# Editing a nanobody against a DUF3060 domain-containing protein

The target is a DUF3060 domain-containing protein from Hymenobacter gummosus.

Target sequence: MTDEGNSSVVSAQDGEGIYITGNNSVQTRKVDGQDIQIAGDANQATFTGKAKEFYIIGNTNVVTLENVESIQVTGDNNVVTWRGPTPTINNLGTNNRIAQAK

Starting nanobody, with both chains numbered sequentially: QVQLQESGGGLVQAGGSLRLSCTTSGLTISKIDMSWFRQAPGEEREFVGAIRFFNGRTDYADSVKGRFTISRDNAKNTFYLQMNSLKTEDTAVYYCAAGFMKDGYREEYFSYWGQGTQVTVSS

The two are predicted to dock like this:
């Protein structure tokens, strides 16, 4: 019944990475040099700090990144915005918007 | 152009071992999820095991857990299945597959498939 918290798992392995699974979660997370993967649909996430490699596998996710080195999106209808310097972008899906935040 | 090619299949006695290889080109196996599936004659293709690229987690079908082990050699861009304590019910064509998994081990997550290699386990 609770779509936000029960569908998502966040793990970090000694500075390895943040792995978010499931659907319909809402998260804000501070990062410091980790890789990040979202595997699922309709998640909303905000990452403050400096992310390294960022991956979406899924659809209709909405993500904001303060700073990131690379973005790869697999799946459709995702929105990813970043603020800092322009990352490397690999868009492997359809109808994704990957753009700098104003 | 992505290509996956399985090798290492063959005939083996029950209780024996085989190691399957999946040589890949056109992709980087450390950046994609890799899986083994198998199909016995007249049956649906079934999940055997997978490794997630992001965190290296491996998962196996219950029927093979403890007997089969997945590994990778990123320098050789090659994906492996070590099969120990083989049983006659392990007889099948084994396929390697590559893609991006969300939840579960669904075939539709895998965009790239090899041609398969036959494993036959005799009693």
């Amino acid at each position: 019944m609770t779509d936000e918290g029960n569908s998502s798992v966040v793990s970090a392995q000694d500075g390895e990475g943040i792995y978010i699974t499931g659907n319909n979660s809402v998260q804000t997370r501070k990062v410091d040099g980790q890789d990040i993967q979202i595997a699922g649909d309709a998640n909303q996430a905000t990452f403050t700090g400096k992310a390294k490699e960022f991956y979406i596998i899924g659809n209709t996710n909405v993500v904001t990144l303060e700073n990131v080195e690379s973005i790869q999106v697999t799946g459709d209808n995702n929105v990813v915005t970043w603020r800092g310097p322009t990352p490397t972008i690999n868009n492997l899906g359809t109808n994704n918007r990957i753009a700098q935040a104003k | 152009q992505v290509q996956l090619q399985e090798s290492g299949g063959g005939l083996v006695q029950a209780g024996g071992s085989l190691r399957l290889s999946c040589t890949t080109s056109g992709l980087t196996i450390s950046k994609i999820d890799m899986s083994w599936f198998r199909q016995a004659p007249g049956e649906e293709r079934e999940f055997v095991g997978a490794i997630r690229f992001f965190n290296g987690r491996t998962d196996y079908a219950d029927s093979v857990k403890g007997r089969f082990t997945i590994s990778r050699d990123n320098a050789k861009n090659t994906f492996y299945l070590q099969m120990n304590s083989l049983k006659t019910e392990d007889t099948a064509v084994y396929y390697c597959a590559a893609g991006f998994m969300k939840d579960g081990y669904r075939e539709e997550y895998f965009s790239y498939w090899g041609q398969g290699t036959q494993v036959t386990v005799s009693s």

All structures and binding effects described here are computed predictions, not measurements.

## The CDR loops and the target's strands

The first mutant, K31N/F54N, is predicted to impair binding severely. In the starting design, binder K31 in CDR1 forms a salt bridge with target E53, while F54 in CDR2 lies against target G17, I18, Y19, D35, I36, Q37 and Y55. Asparagine offers neither lysine's charge nor phenylalanine's broad nonpolar face, so either loss could matter. The mutant has no reliable placement on the target.

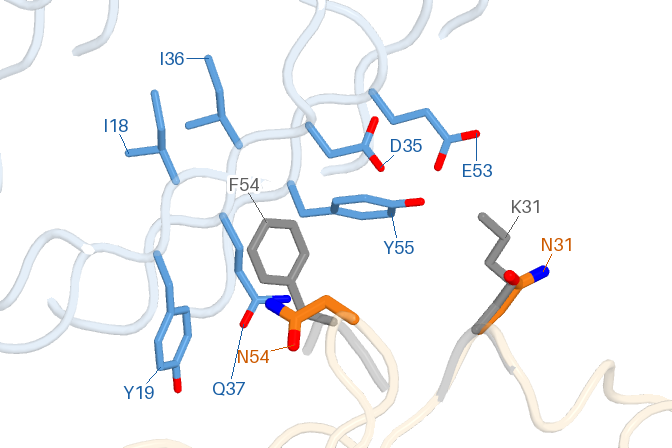
K31N/F54N overlaid on the earlier pose near target Y19, Q37, E53 and Y55, with old side chains gray, new ones orange and target residues blue. These views use one predicted model apiece and draw its polar contacts as dashes; the discussion ignores those that don't recur across predictions.

With N55I/F100A, the modelled interaction gets much weaker. In CDR2, isoleucine rests against target Y19, which N55 only grazed. In CDR3, however, F100 covered target I57 and T74, whereas alanine reaches only I57, and the binder shifts position. The new contact may be too little to repay the loss of the ring.

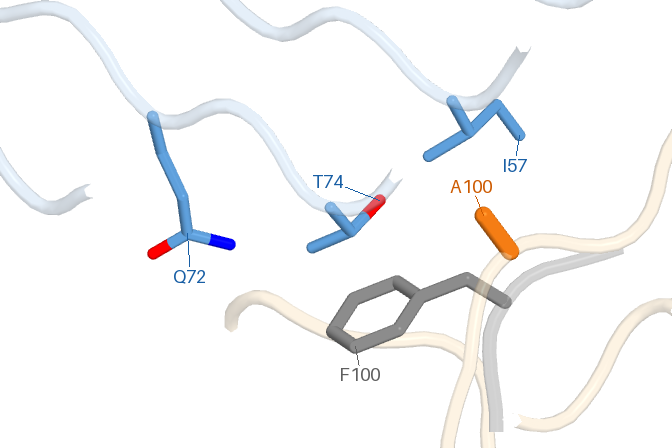
F100A beside target I57, Q72 and T74.

For F54Y/F100G, the predicted effect is strongly negative. Glycine removes the side chain that met target I57 and T74, and tyrosine adds a hydroxyl to the ring lying by target Y19 and Q37. No convincing arrangement emerges, so the edits cannot be judged separately.

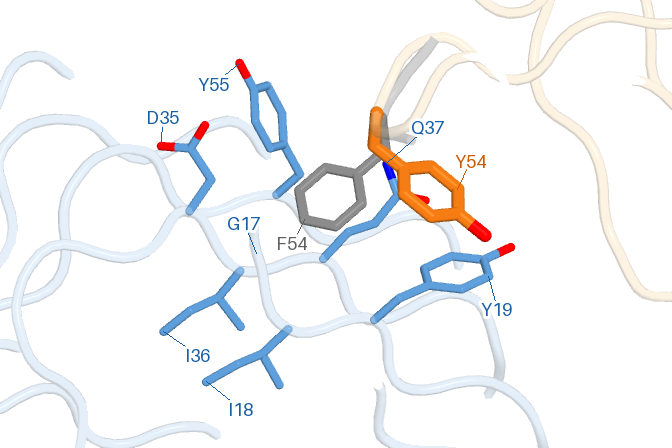
F54Y overlaid on the earlier pose, among target G17, Y19, Q37 and Y55.

R52M/F100L is predicted to diminish binding sharply. Binder R52 in CDR2 hydrogen-bonds to target Y19, a role methionine is poorly equipped to fill. Leucine keeps position 100 hydrophobic but is smaller than phenylalanine and not flat, so it may cover target I57 and T74 less well. How the mutant would sit is uncertain.

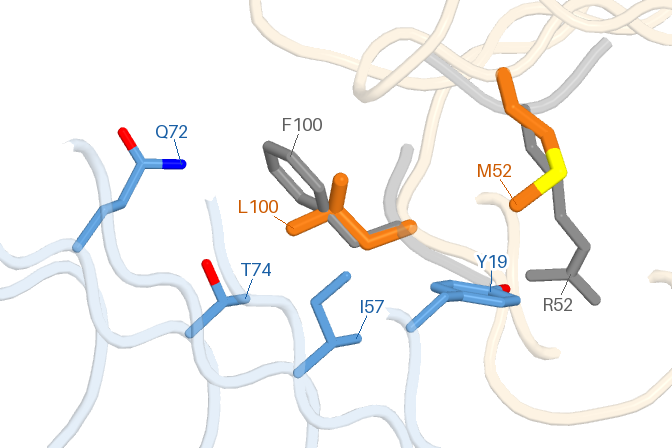
R52M/F100L with target Y19, I57, Q72 and T74.

Next comes R52K/F53W, and the modelled interaction weakens greatly. Lysine retains the hydrogen bond to target Y19 and also leans on that residue, while tryptophan meets target Y55 just as F53 did. The binder shifts, but the contacts themselves do not explain the decline. Conservative edits can keep their partners and still fare badly. The start remains the best design so far.

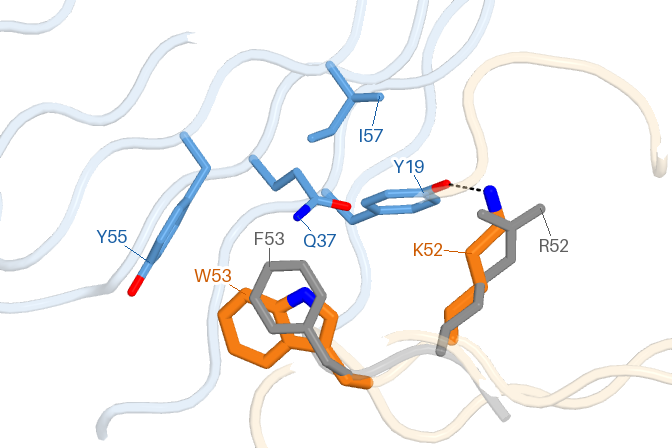
R52K/F53W near target Y19, Q37, Y55 and I57.

R57I/F100W is predicted to improve binding. Binder position 57 in CDR2 has no lasting target contact as either arginine or isoleucine. Tryptophan at 100 keeps the contacts with target I57 and T74 and extends to target L92, in a loop. A larger ring system covering more nonpolar surface is a plausible explanation, although R57I could contribute indirectly. Both edits carry forward into the best design so far.

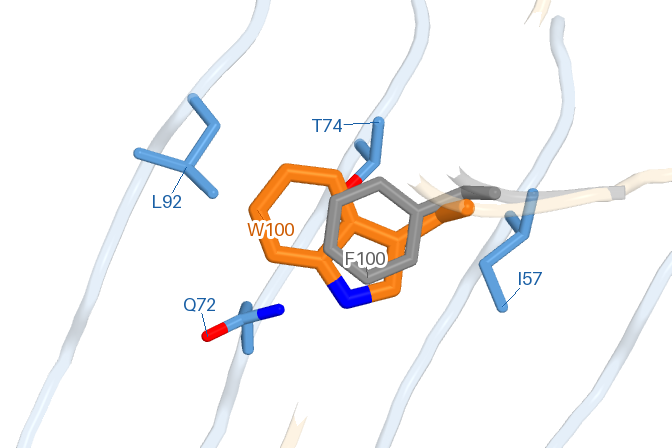
F100W beside target I57, Q72, T74 and L92.

## The CDR2 rings and the CDR3 lysine

The predicted effect of F53L/K102R is heavily negative. Binder K102 in CDR3 lies against target G40 and D41 and forms a salt bridge with D41. Arginine preserves the charge but has a wider tip, which may fit less well, while leucine at 53 gives up the aromatic ring that met target Y55. The prediction settles on no dependable pose.

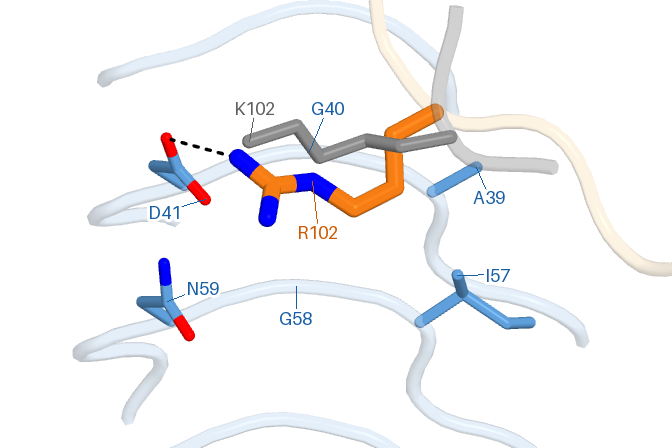
K102R near target G40, D41, I57 and G58.

F54G/N55I makes the modelled interaction far weaker. Glycine strips away the ring that spanned the target strands around I18, Y19, I36 and Q37, and probably makes CDR2 more flexible. Isoleucine at 55 touched target Y19 in an earlier mutant, but here the binder cannot be placed reliably.

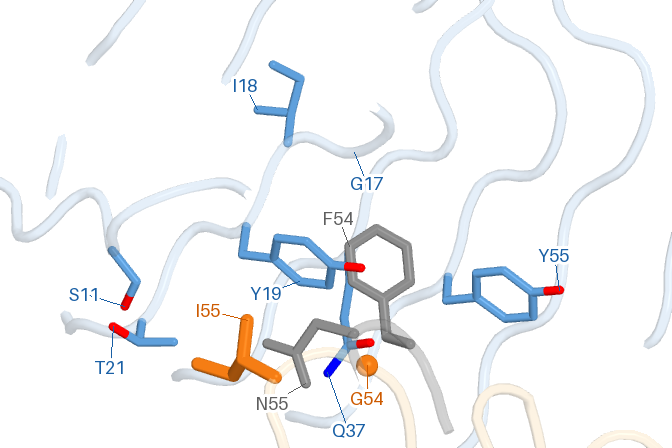
F54G/N55I with target G17, I18, Y19, Q37 and Y55.

The pair F53W/F54Y is predicted to impair binding greatly. Both original phenylalanines touch target Y55, with F54 also spreading toward target Y19 and D35. The replacements remain aromatic but add bulk and polar groups, and the docking becomes uncertain. This suggests that the patch is sensitive to the exact shape or polarity of the rings.

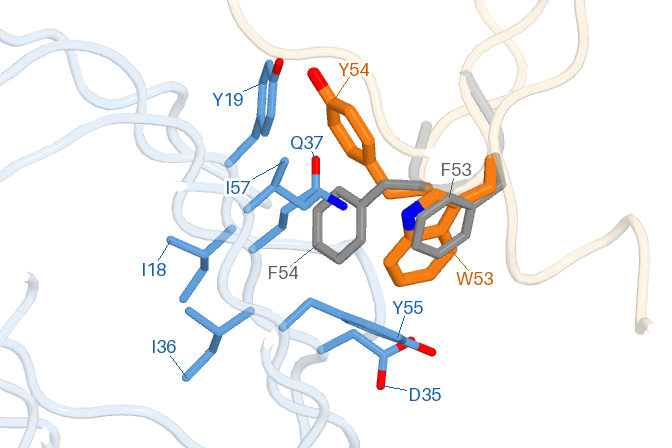
F53W/F54Y overlaid on the earlier pose, near target Y19, Q37, Y55 and I57.

Under R52S/N55D, the modelled interaction gets considerably weaker. Short serine loses arginine's hydrogen bond to target Y19 and finds no steady partner. Aspartate at 55 only brushes target Q13 and Y19, while bringing negative charge toward an acidic protein. Either could be costly, though the R52K mutant shows that keeping the hydrogen bond is no guarantee.

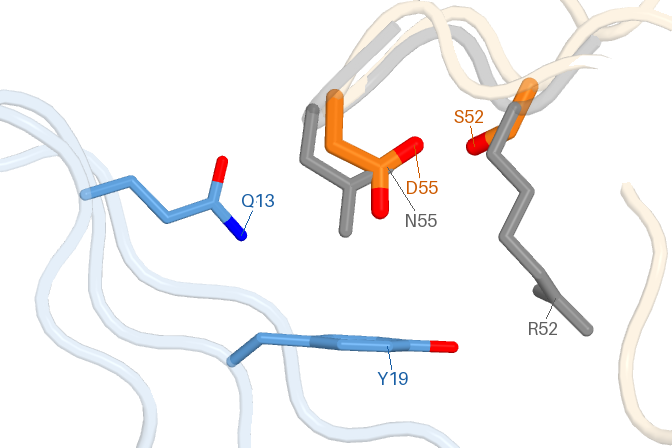
R52S/N55D beside target Q13 and Y19.

F54S/K102L has a large negative predicted effect. Serine is too small to cover the surface under F54, and leucine cannot pair with the charge of target D41 as lysine did. With a broad packing contact and a salt bridge removed together, no credible pose is found.

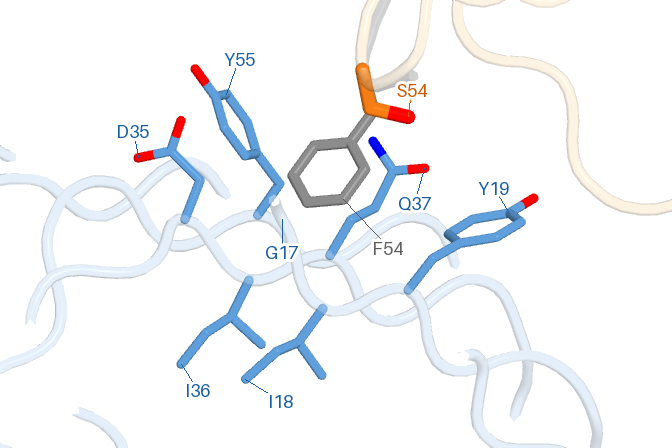
F54S overlaid on the earlier pose, among target I18, Y19, Q37 and Y55.

## CDR1 and the CDR3 loop

I32T/Y105P is predicted to boost binding. Neither position 32 in CDR1 nor 105 in CDR3 touches the target steadily, before or after, so direct contacts do not explain the gain. Threonine is more polar than isoleucine and proline restricts the backbone, so the edits might help the loops hold a suitable shape, but that is conjecture. Both join R57I/F100W in the best design so far.

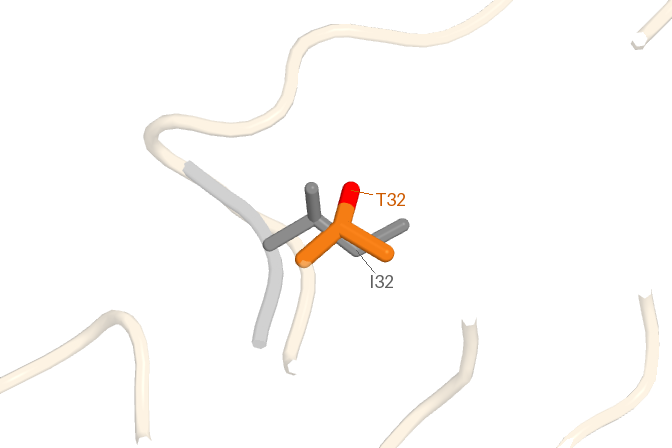
I32T, with no target residue close enough to be drawn.

With K31R/F53Y, the predicted effect is strongly negative. In the best design so far, binder K31 makes a backbone hydrogen bond with target Q72, rather than its original salt bridge. Arginine keeps the charge, and tyrosine only adds a hydroxyl to the ring facing target Y55, yet the binder's position becomes doubtful. The earlier contacts do not reveal why such modest changes cost so much.

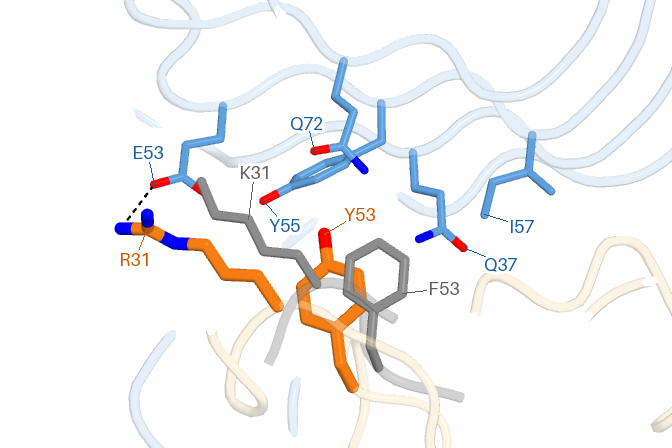
K31R/F53Y near target E53, Y55 and Q72.

F53L/K102F is predicted to diminish binding drastically. K102 now lies along target G40, D41, I57 and G58, still pairing with D41. Phenylalanine supplies nonpolar surface but no charge, and no trustworthy complex results. Because F53L again removes the ring beside target Y55, it could account for the decline here and in its pairing with K102R.

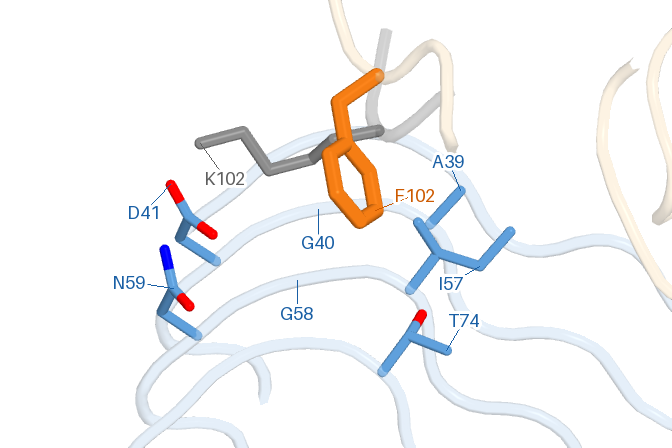
K102F overlaid on the earlier pose, by target G40, D41, I57 and G58.

For W100L/K102Y, the modelled interaction gets much weaker. Leucine is unlikely to span target I57, T74 and L92 as tryptophan does, and tyrosine can donate a hydrogen bond but cannot replace the salt bridge to target D41. Both main CDR3 contacts are altered, and the pose is unresolved.

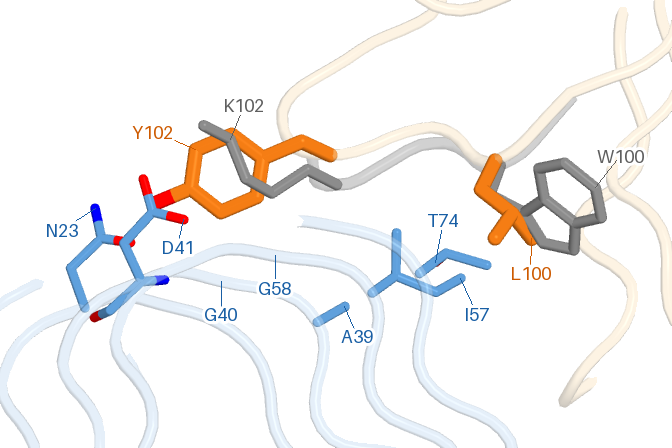
W100L/K102Y overlaid on the earlier pose, near target G40, D41, I57 and T74.

## The aromatic contacts of CDR2 and CDR3

F53V/W100S is predicted to impair binding severely. Valine offers target Y55 a short, branched side chain in place of a ring, while serine leaves little to cover target I57, T74 and L92. The binder has no dependable placement, consistent with both sites preferring a broad nonpolar face.

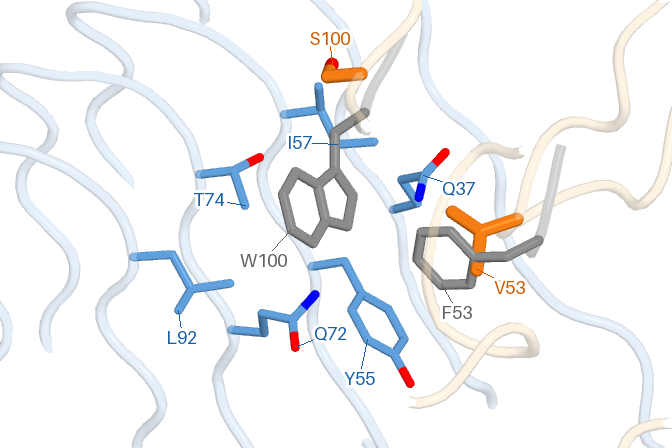
F53V/W100S overlaid on the earlier pose, with target Y55, I57, T74 and L92.

The modelled interaction of R52A/F54Y is far weaker. R52 only skims target Y19 by this stage, and alanine has no steady contact. Tyrosine at 54 hydrogen-bonds to the backbone of target G17, I18 and Y19 and still lies against them and Q37, but loses target D35, I36 and Y55. Binder W100 also trades target T74 for Q72. The new hydrogen bonds may not compensate for the lost packing, though R52A could share responsibility.

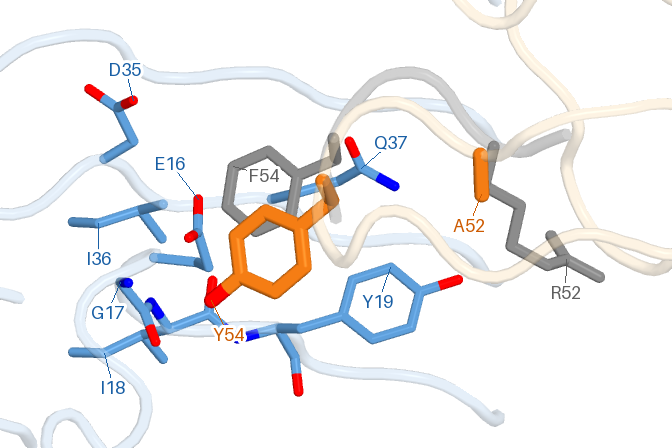
R52A/F54Y beside target G17, I18, Y19 and Q37.

K31A/F54L gives a strongly negative predicted effect. Alanine removes lysine's charge, although a backbone hydrogen bond like the one with target Q72 need not depend on the side chain. Leucine remains hydrophobic but probably cannot reproduce F54's flat coverage of the strands. The arrangement of the complex is left uncertain.

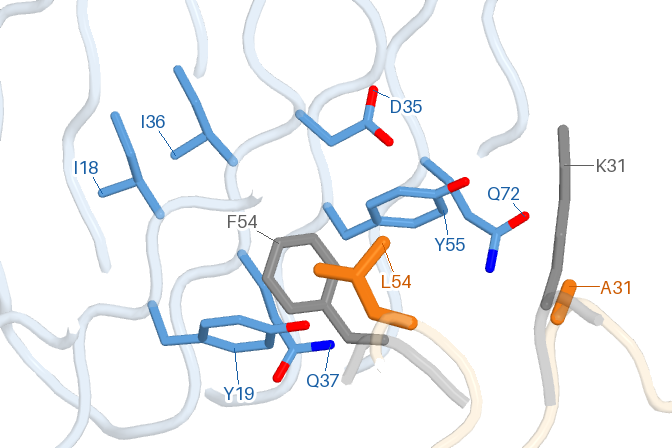
K31A/F54L near target Y19, Q37, Y55 and Q72.

## The whole interface

The overall best design carries I32T/R57I/F100W/Y105P. It is predicted to bind far better than the start, and its interface is modelled with moderate confidence.

Final sequence: QVQLQESGGGLVQAGGSLRLSCTTSGLTISKTDMSWFRQAPGEEREFVGAIRFFNGITDYADSVKGRFTISRDNAKNTFYLQMNSLKTEDTAVYYCAAGWMKDGPREEYFSYWGQGTQVTVSS

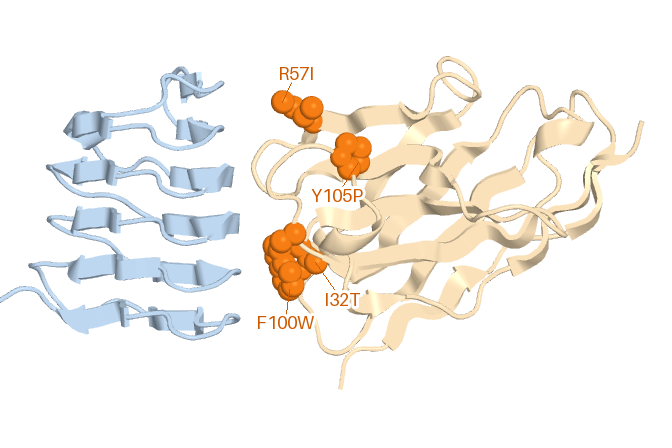
The final complex, with the target pale blue, the binder pale orange and side chains that differ from the start shown as orange spheres.

The predictions favor a binder that lays aromatic rings across this target's strands. Binder F54 covers the patch from target G17, I18 and Y19 across D35, I36 and Q37 to Y55, and F53 adds a ring against Y55. Phenylalanine is preferred at both positions, since every mutant with a smaller, larger or more polar replacement fares much worse. Position 100 favors a large aromatic, with tryptophan reaching target I57, T74 and L92.

Beside these rings, the predictions favor lysine at 102 to pair with target D41, lysine at 31 near target Q72, and arginine at 52 near target Y19. They argue against shrinking the rings, removing the charge at 102, or assuming that similar side chains are interchangeable. Because edits always come in pairs, each preference is an inference. Both predicted gains leave K31, R52, F53, F54 and K102 in place, while enlarging the ring at 100 or changing loop positions that lie off the target.